Swapping interface residues on a nanobody against a bacterial AhpC/TSA domain protein

This site posed a mixed chemical problem: a binder had to cover a tryptophan and several isoleucines while accommodating the acidic, basic and hydroxyl side chains among them. Burying nonpolar surface tends to pay, whereas burying a polar group without a partner usually costs. The target was a bacterial alkyl hydroperoxide reductase subunit C/thiol specific antioxidant domain-containing protein. All structures and binding outcomes here were computed, not measured.

Target sequence: MSSDAWNRLNLISSSERRANGFMAAWCAPCVRELPILARLCDKYENKGLNLIGVSLDISGPSAMQPIVSRLNVNFPVYWVGEKAISQYQIKSIPLLFLVKDGRIVRQIAGKQSEIFLDHQIRKFLE

Starting nanobody: QVQLVESGGGLVQAGGSLRLSCAASGSISSYLLTGWYRQAPGKQRELVAAIYNDGHTEYADSVKGRFTLSRDNAKNTVYLQMNSLKPEDTAVYYCNVRGSSEYWGQGTQVTVSS

Predicted complex (target, then binder):
Amino acid sequence: MSSDAWNRLNLISSSERRANGFMAAWCAPCVRELPILARLCDKYENKGLNLIGVSLDISGPSAMQPIVSRLNVNFPVYWVGEKAISQYQIKSIPLLFLVKDGRIVRQIAGKQSEIFLDHQIRKFLE
Amino acid sequence: QVQLVESGGGLVQAGGSLRLSCAASGSISSYLLTGWYRQAPGKQRELVAAIYNDGHTEYADSVKGRFTLSRDNAKNTVYLQMNSLKPEDTAVYYCNVRGSSEYWGQGTQVTVSS
């Protein structure tokens, strides 16, 4: 069991702006959102965005690995499993947390358009 | 607040079947995950079966093909049908929901004799 990924998710630098995307391999809208997130990661990585994925897959990291490879996902996806649901009070996925100075400043539930997410991330980085 | 009450445990011979129920005092469909865990003496609590709010189910490898999880949202109840029981299935079985909060039942003992 890897509890180390869990602990690293709780380590938030006051100078970092992090987006945490909660997902699972069985979640079709999560998988459809991945190319959008990858493009936005590419666009905003040099502008201070630190994007990570968090897998809720009960079966382990092997659930998401083939999807990440196939879609050329350019940000790290950490496996945490169902523990994340309780820790972050997750009601549904996909779910994106925008975190600044150790606090969740925005929660975006459900699959969203690239235009909407681009606007939210740009605003978050301002 | 949701209360979870497990029932249906007991003593059964190897090869037998049991059906566990977990009755919730409130809506379980509002939680992302509802599941069954088990804990044998001296061992860590382990996931047995889980159902997500959209109906997707997952099972531990050790129980696949033998256990079936189902849910009745109208009754706020989940069921675990356990077939072809083995002595190594002996444990206390707990119901759990995860979402905006996390709740556990008190557990029901399942004992499988050889």

Numbering runs sequentially along each chain, with no antibody scheme. In the starting model, the binder's CDR2 lay against target Trp26 and Ile58, CDR1 covered target Ile58, Glu82, Ile85 and Ile90, and CDR3 met target Glu82, Ile85, Ser86 and Lys91. Each mutant was built from and compared with the incumbent, the best design up to that point.

1. With H56F, the modelled complex seemed far more loosely bound. Binder His56 in CDR2 had rested against target Trp26, but the phenylalanine mutant could not be placed reliably. The swap kept a flat ring and removed its nitrogens, so histidine's polarity or smaller size may have mattered.

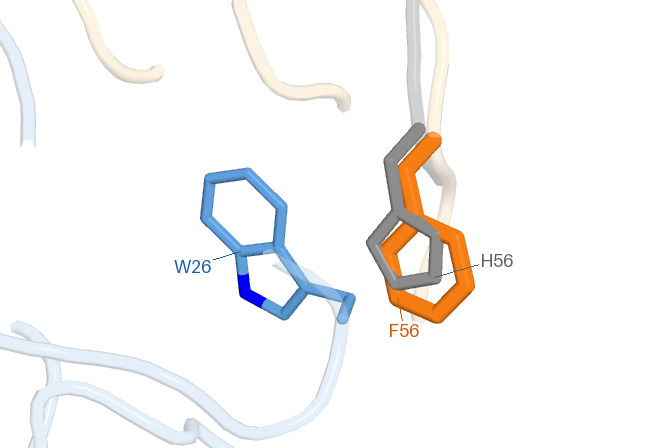
H56F is shown beside target Trp26, with the old side chain gray, the new one orange and the target residue blue. Dashes in these pictures mark polar contacts in a single prediction; the text counts only contacts that most of the models share.

2. In silico, the H56Y mutant's affinity fell far below the incumbent's. No dependable pose emerged to show whether the contact with target Trp26 survived. Tyrosine offered a polar group yet fared like phenylalanine, suggesting that the larger rings fitted poorly here.

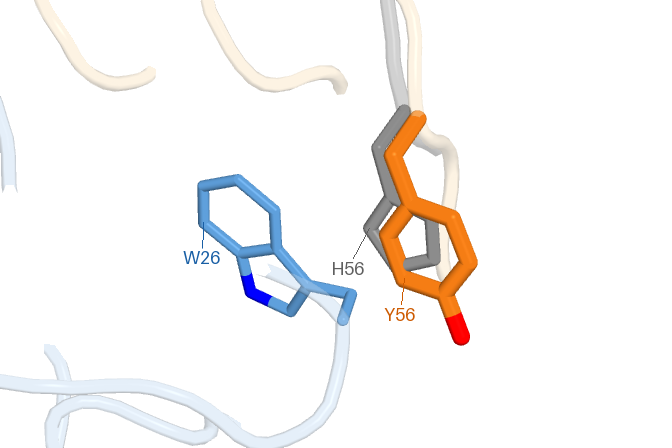
H56Y is shown beside target Trp26.

3. The Y52N mutant, set against the incumbent, was predicted to be a much weaker binder. In CDR2, binder Tyr52 had spanned target Trp26 and Ile58; with asparagine, the binding geometry was uncertain. A short amide was probably a poor replacement for a broad ring between two hydrophobic side chains.

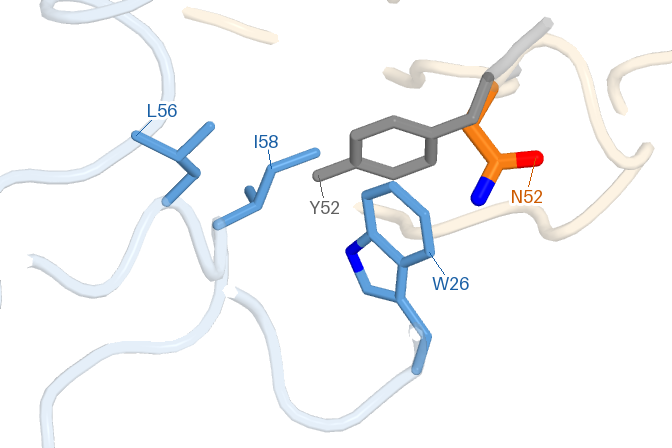
Y52N is shown with target Trp26, Leu56 and Ile58.

4. The G99R mutant's predicted engagement with the target faded sharply. Binder Gly99 in CDR3 had only grazed target Ile85, Ser86, Gln89 and Ile90, and the arginine version gave no trustworthy arrangement. There may have been little room for a side chain, or the loop may have needed glycine's backbone freedom.

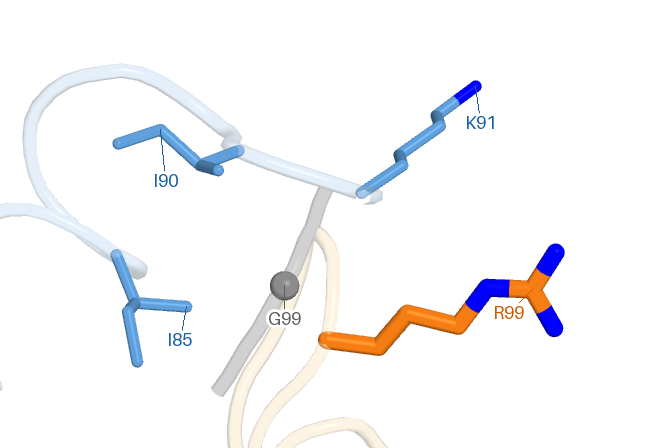
G99R is shown with target Ile85, Ile90 and Lys91.

5. Had L32K been adopted, the incumbent would have been the better binder by far, according to the prediction. Binder Leu32 in CDR1 had nestled against target Ile85 and Ile90, while the lysine's position could not be established. Putting a charge against those isoleucines would plausibly cost hydration with little in return.

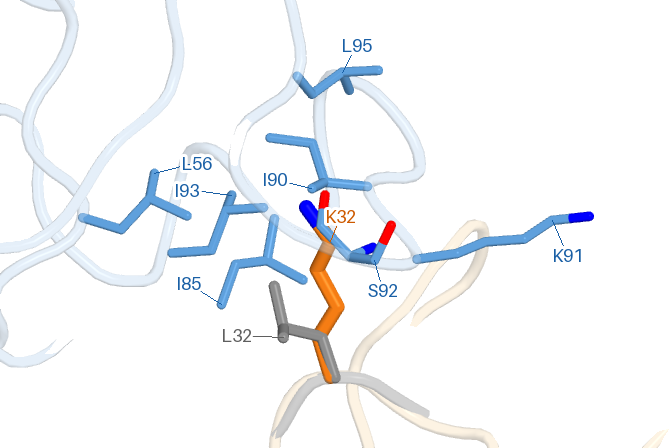
L32K is laid onto the earlier design's pose, near target residues including Ile85, Ile90 and Lys91.

6. With E102W, the computed complex looked much less tightly held. Binder Glu102 in CDR3 had both touched and hydrogen-bonded to target Ser86. The mutant lacked a reliable pose, but an indole cannot accept hydrogen bonds as a carboxylate does, and its bulk may also have interfered.

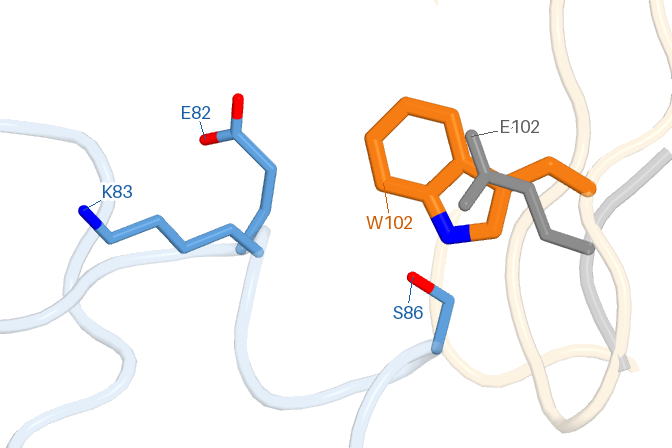
E102W is shown with target Glu82, Lys83 and Ser86.

7. The Y52S mutant's computed affinity declined relative to the incumbent. Binder Ser52 still met target Trp26 but no longer reached target Ile58, supporting the idea that a ring was useful for bridging them. The contacts did not explain why serine suffered less than asparagine.

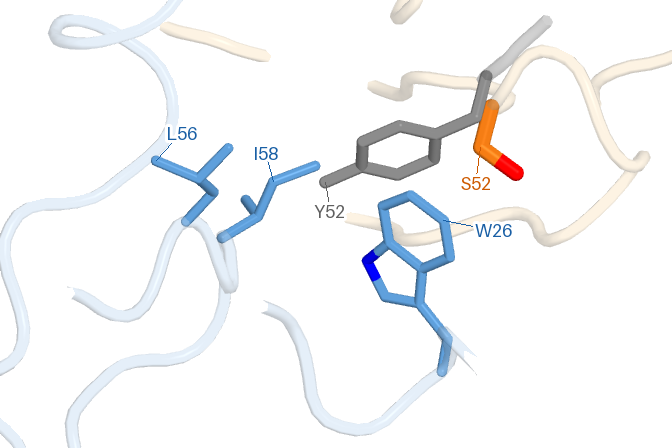
Y52S is shown with target Trp26, Leu56 and Ile58.

8. Set against the incumbent, L33I was a weaker binder in the model. Binder Leu33 in CDR1 had contacted target Ile58, Glu82 and Ile85; isoleucine kept both hydrophobic partners and lost Glu82. Since the two side chains are isomers, shape was the likely cause, with isoleucine branching closer to the backbone.

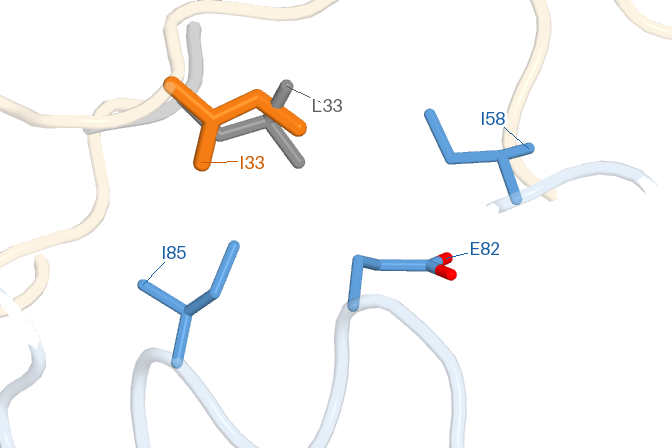
L33I is shown with target Ile58, Glu82 and Ile85.

9. The G99I mutant's hold on the target was expected to weaken greatly. The light contacts of binder Gly99 gave way to a complex that could not be modelled with confidence. A hydrophobic replacement had now fared like a charged one, pointing toward crowding or backbone strain.

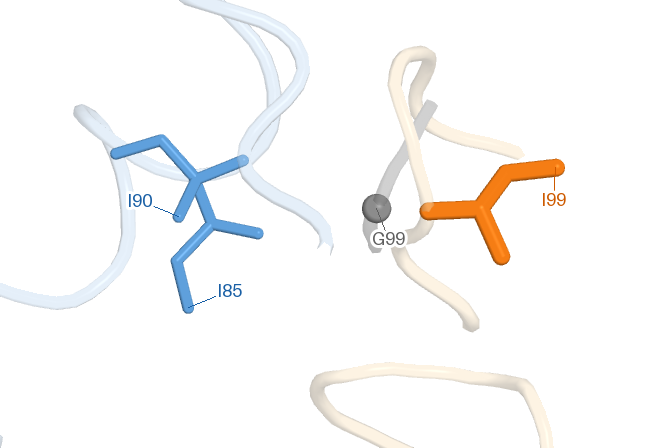
G99I is laid onto the earlier design's pose, beside target Ile85 and Ile90.

10. Adopting L32D would have left a far poorer predicted binder than the incumbent. Binder Leu32 had covered target Ile85 and Ile90, and no credible placement was found with aspartate. Charges of both signs had done badly, consistent with a patch that needed a nonpolar partner.

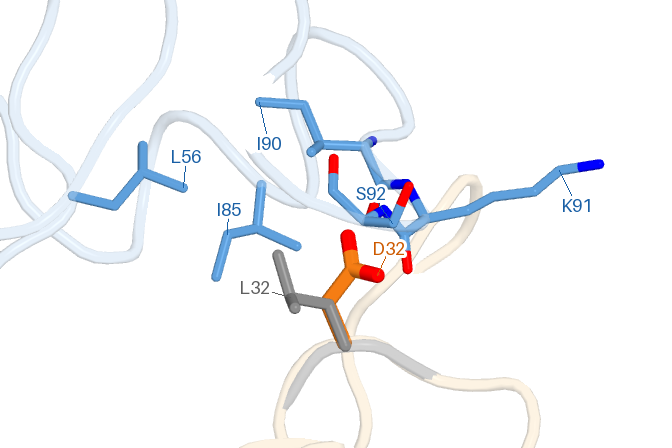
L32D is laid onto the earlier design's pose, near target residues including Ile85, Ile90 and Lys91.

11. With Y52F, the modelled complex seemed more tightly bound. Binder Phe52 lay against target Trp26 and Ile58 just as tyrosine had, so the contacts alone did not explain the gain. Perhaps dropping the hydroxyl spared a desolvation cost while preserving the bridging ring. This mutant became the incumbent, and Y52F was carried forward.

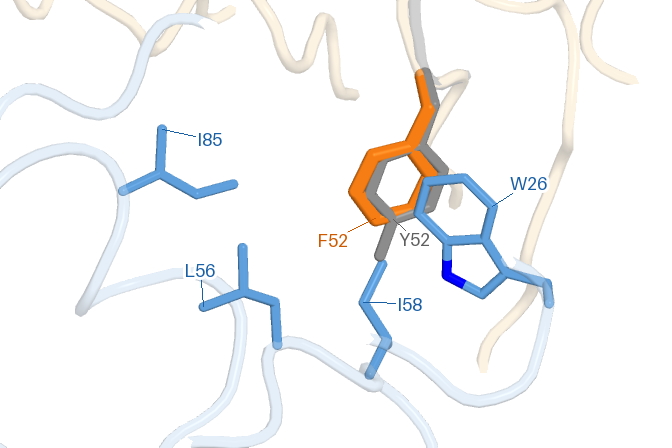
Y52F is shown with target Trp26, Leu56, Ile58 and Ile85.

12. In silico, the R98P mutant's affinity dropped steeply from the new incumbent's. Binder Arg98 in CDR3 had lain along target Glu82 and Ile85 and hydrogen-bonded to target Ser86; proline retained only Ile85. Target Glu82 also lost its contact with binder Leu33 and its hydrogen bond from binder Tyr37, while binder Leu32 parted from target Ile90. In exchange, binder Leu47 reached target Glu82, binder Ala50 met target Ile58, and binder Glu58 hydrogen-bonded to that isoleucine's backbone. Such scattered changes suggested that proline had altered how the whole nanobody sat.

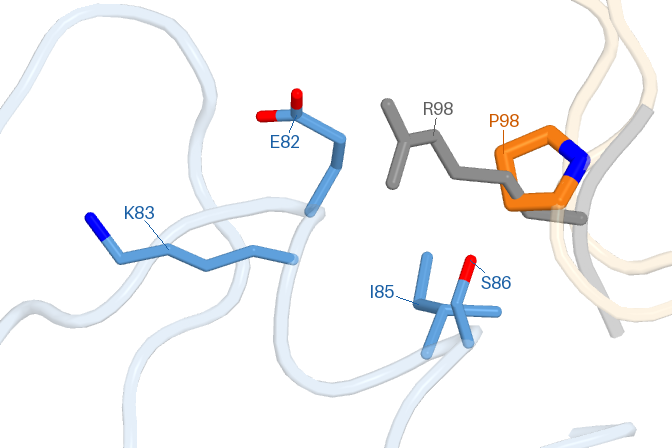
R98P is shown with target Glu82, Lys83, Ile85 and Ser86.

13. The D54S mutant, compared with the incumbent, was predicted to be a stronger binder. Binder position 54 in CDR2 touched target Trp26 before and after, with no new partner to account for the improvement. A small neutral side chain may have been cheaper to hold against the indole than a strongly hydrated carboxylate. The incumbent now carried Y52F/D54S.

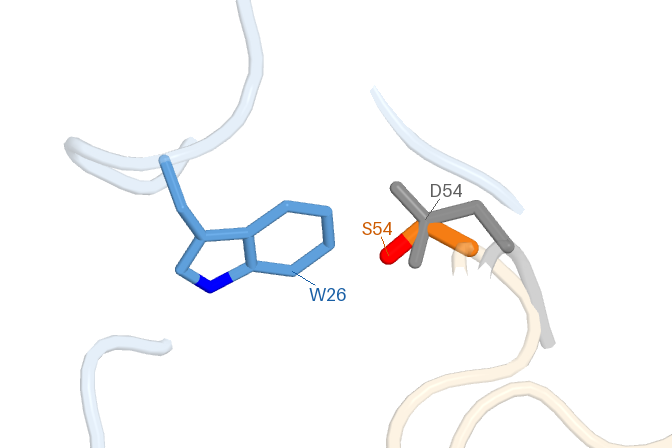
D54S is shown beside target Trp26.

14. The R98K mutant's modelled engagement remained about steady. Binder Lys98 kept arginine's contacts with target Glu82 and Ile85 but gave up the hydrogen bond to target Ser86. That bond therefore looked dispensable when a long, positive side chain remained near the glutamate. The incumbent retained arginine.

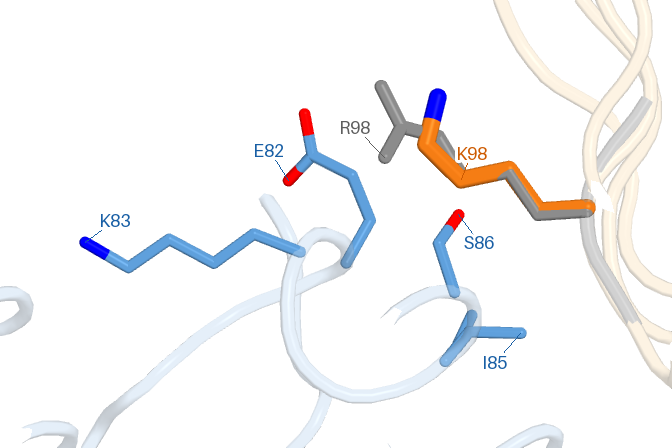
R98K is shown with target Glu82, Lys83, Ile85 and Ser86.

15. Had L33Y gone ahead, it would have roughly matched the incumbent in predicted binding. Binder Tyr33 held on to target Glu82 and Ile85 and let go of target Ile58. Taken with L33I, this hinted that reaching Glu82 mattered more at this position than reaching Ile58. Leucine stayed.

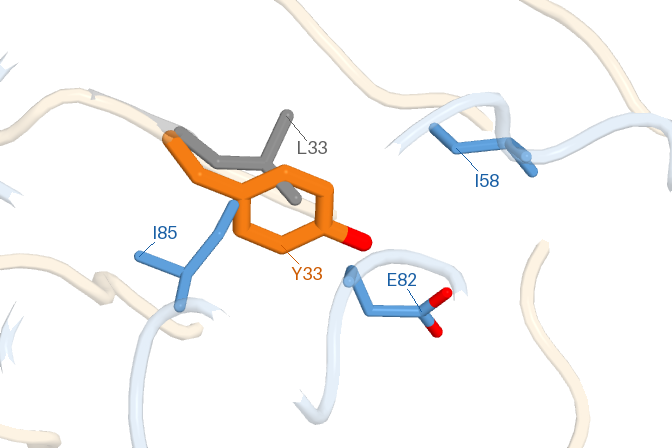
L33Y is shown with target Ile58, Glu82 and Ile85.

16. With G99W, the computed complex seemed far looser. Binder Gly99 had brushed target Ile85, Gln89 and Ile90, whereas tryptophan leaned on target Lys91. Binder Ser100 gained a contact with target Gln89, but target Ser86 lost its hydrogen bond from binder Arg98 and its packing with binder Glu102. The large ring apparently displaced CDR3, costing more than the new contacts returned.

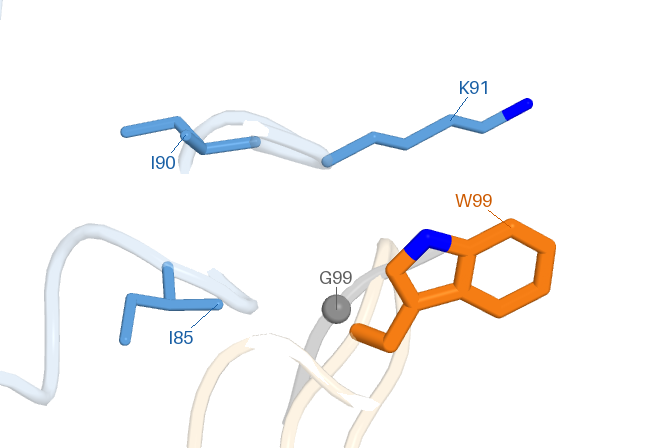
G99W is shown with target Ile85, Ile90 and Lys91.

The best design overall was Y52F/D54S, which had a confidently modelled interface and was predicted to bind far better than the starting nanobody.

Final sequence: QVQLVESGGGLVQAGGSLRLSCAASGSISSYLLTGWYRQAPGKQRELVAAIFNSGHTEYADSVKGRFTLSRDNAKNTVYLQMNSLKPEDTAVYYCNVRGSSEYWGQGTQVTVSS

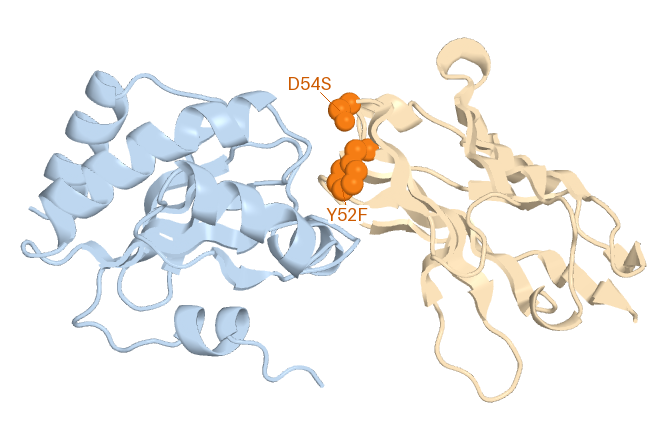
The whole final complex is shown with the target pale blue, the binder pale orange and the Y52F/D54S side chains as orange spheres.

Around target Trp26 and Ile58, the predictions favored a nonpolar aromatic ring at binder position 52, a small neutral serine at 54 and histidine at 56. Toward target Glu82, Ile85, Ser86 and Ile90, they favored a binder with leucine at 32, leucine or tyrosine at 33, arginine or lysine at 98, glycine at 99 and a hydrogen-bonding glutamate at 102. Binder Tyr37, Leu47, Glu58 and Ser100 also made contacts but were never varied, so any cost of binder Glu58 lying near the like-charged target Asp57 remained untested.

The binder changes that the predictions disfavored were a charge at 32, isoleucine's early branch at 33, small polar residues at 52, larger rings at 56, proline at 98, bulk at 99 and tryptophan at 102. What they rewarded was keeping the existing packing while removing a hydroxyl and a charge beside target Trp26.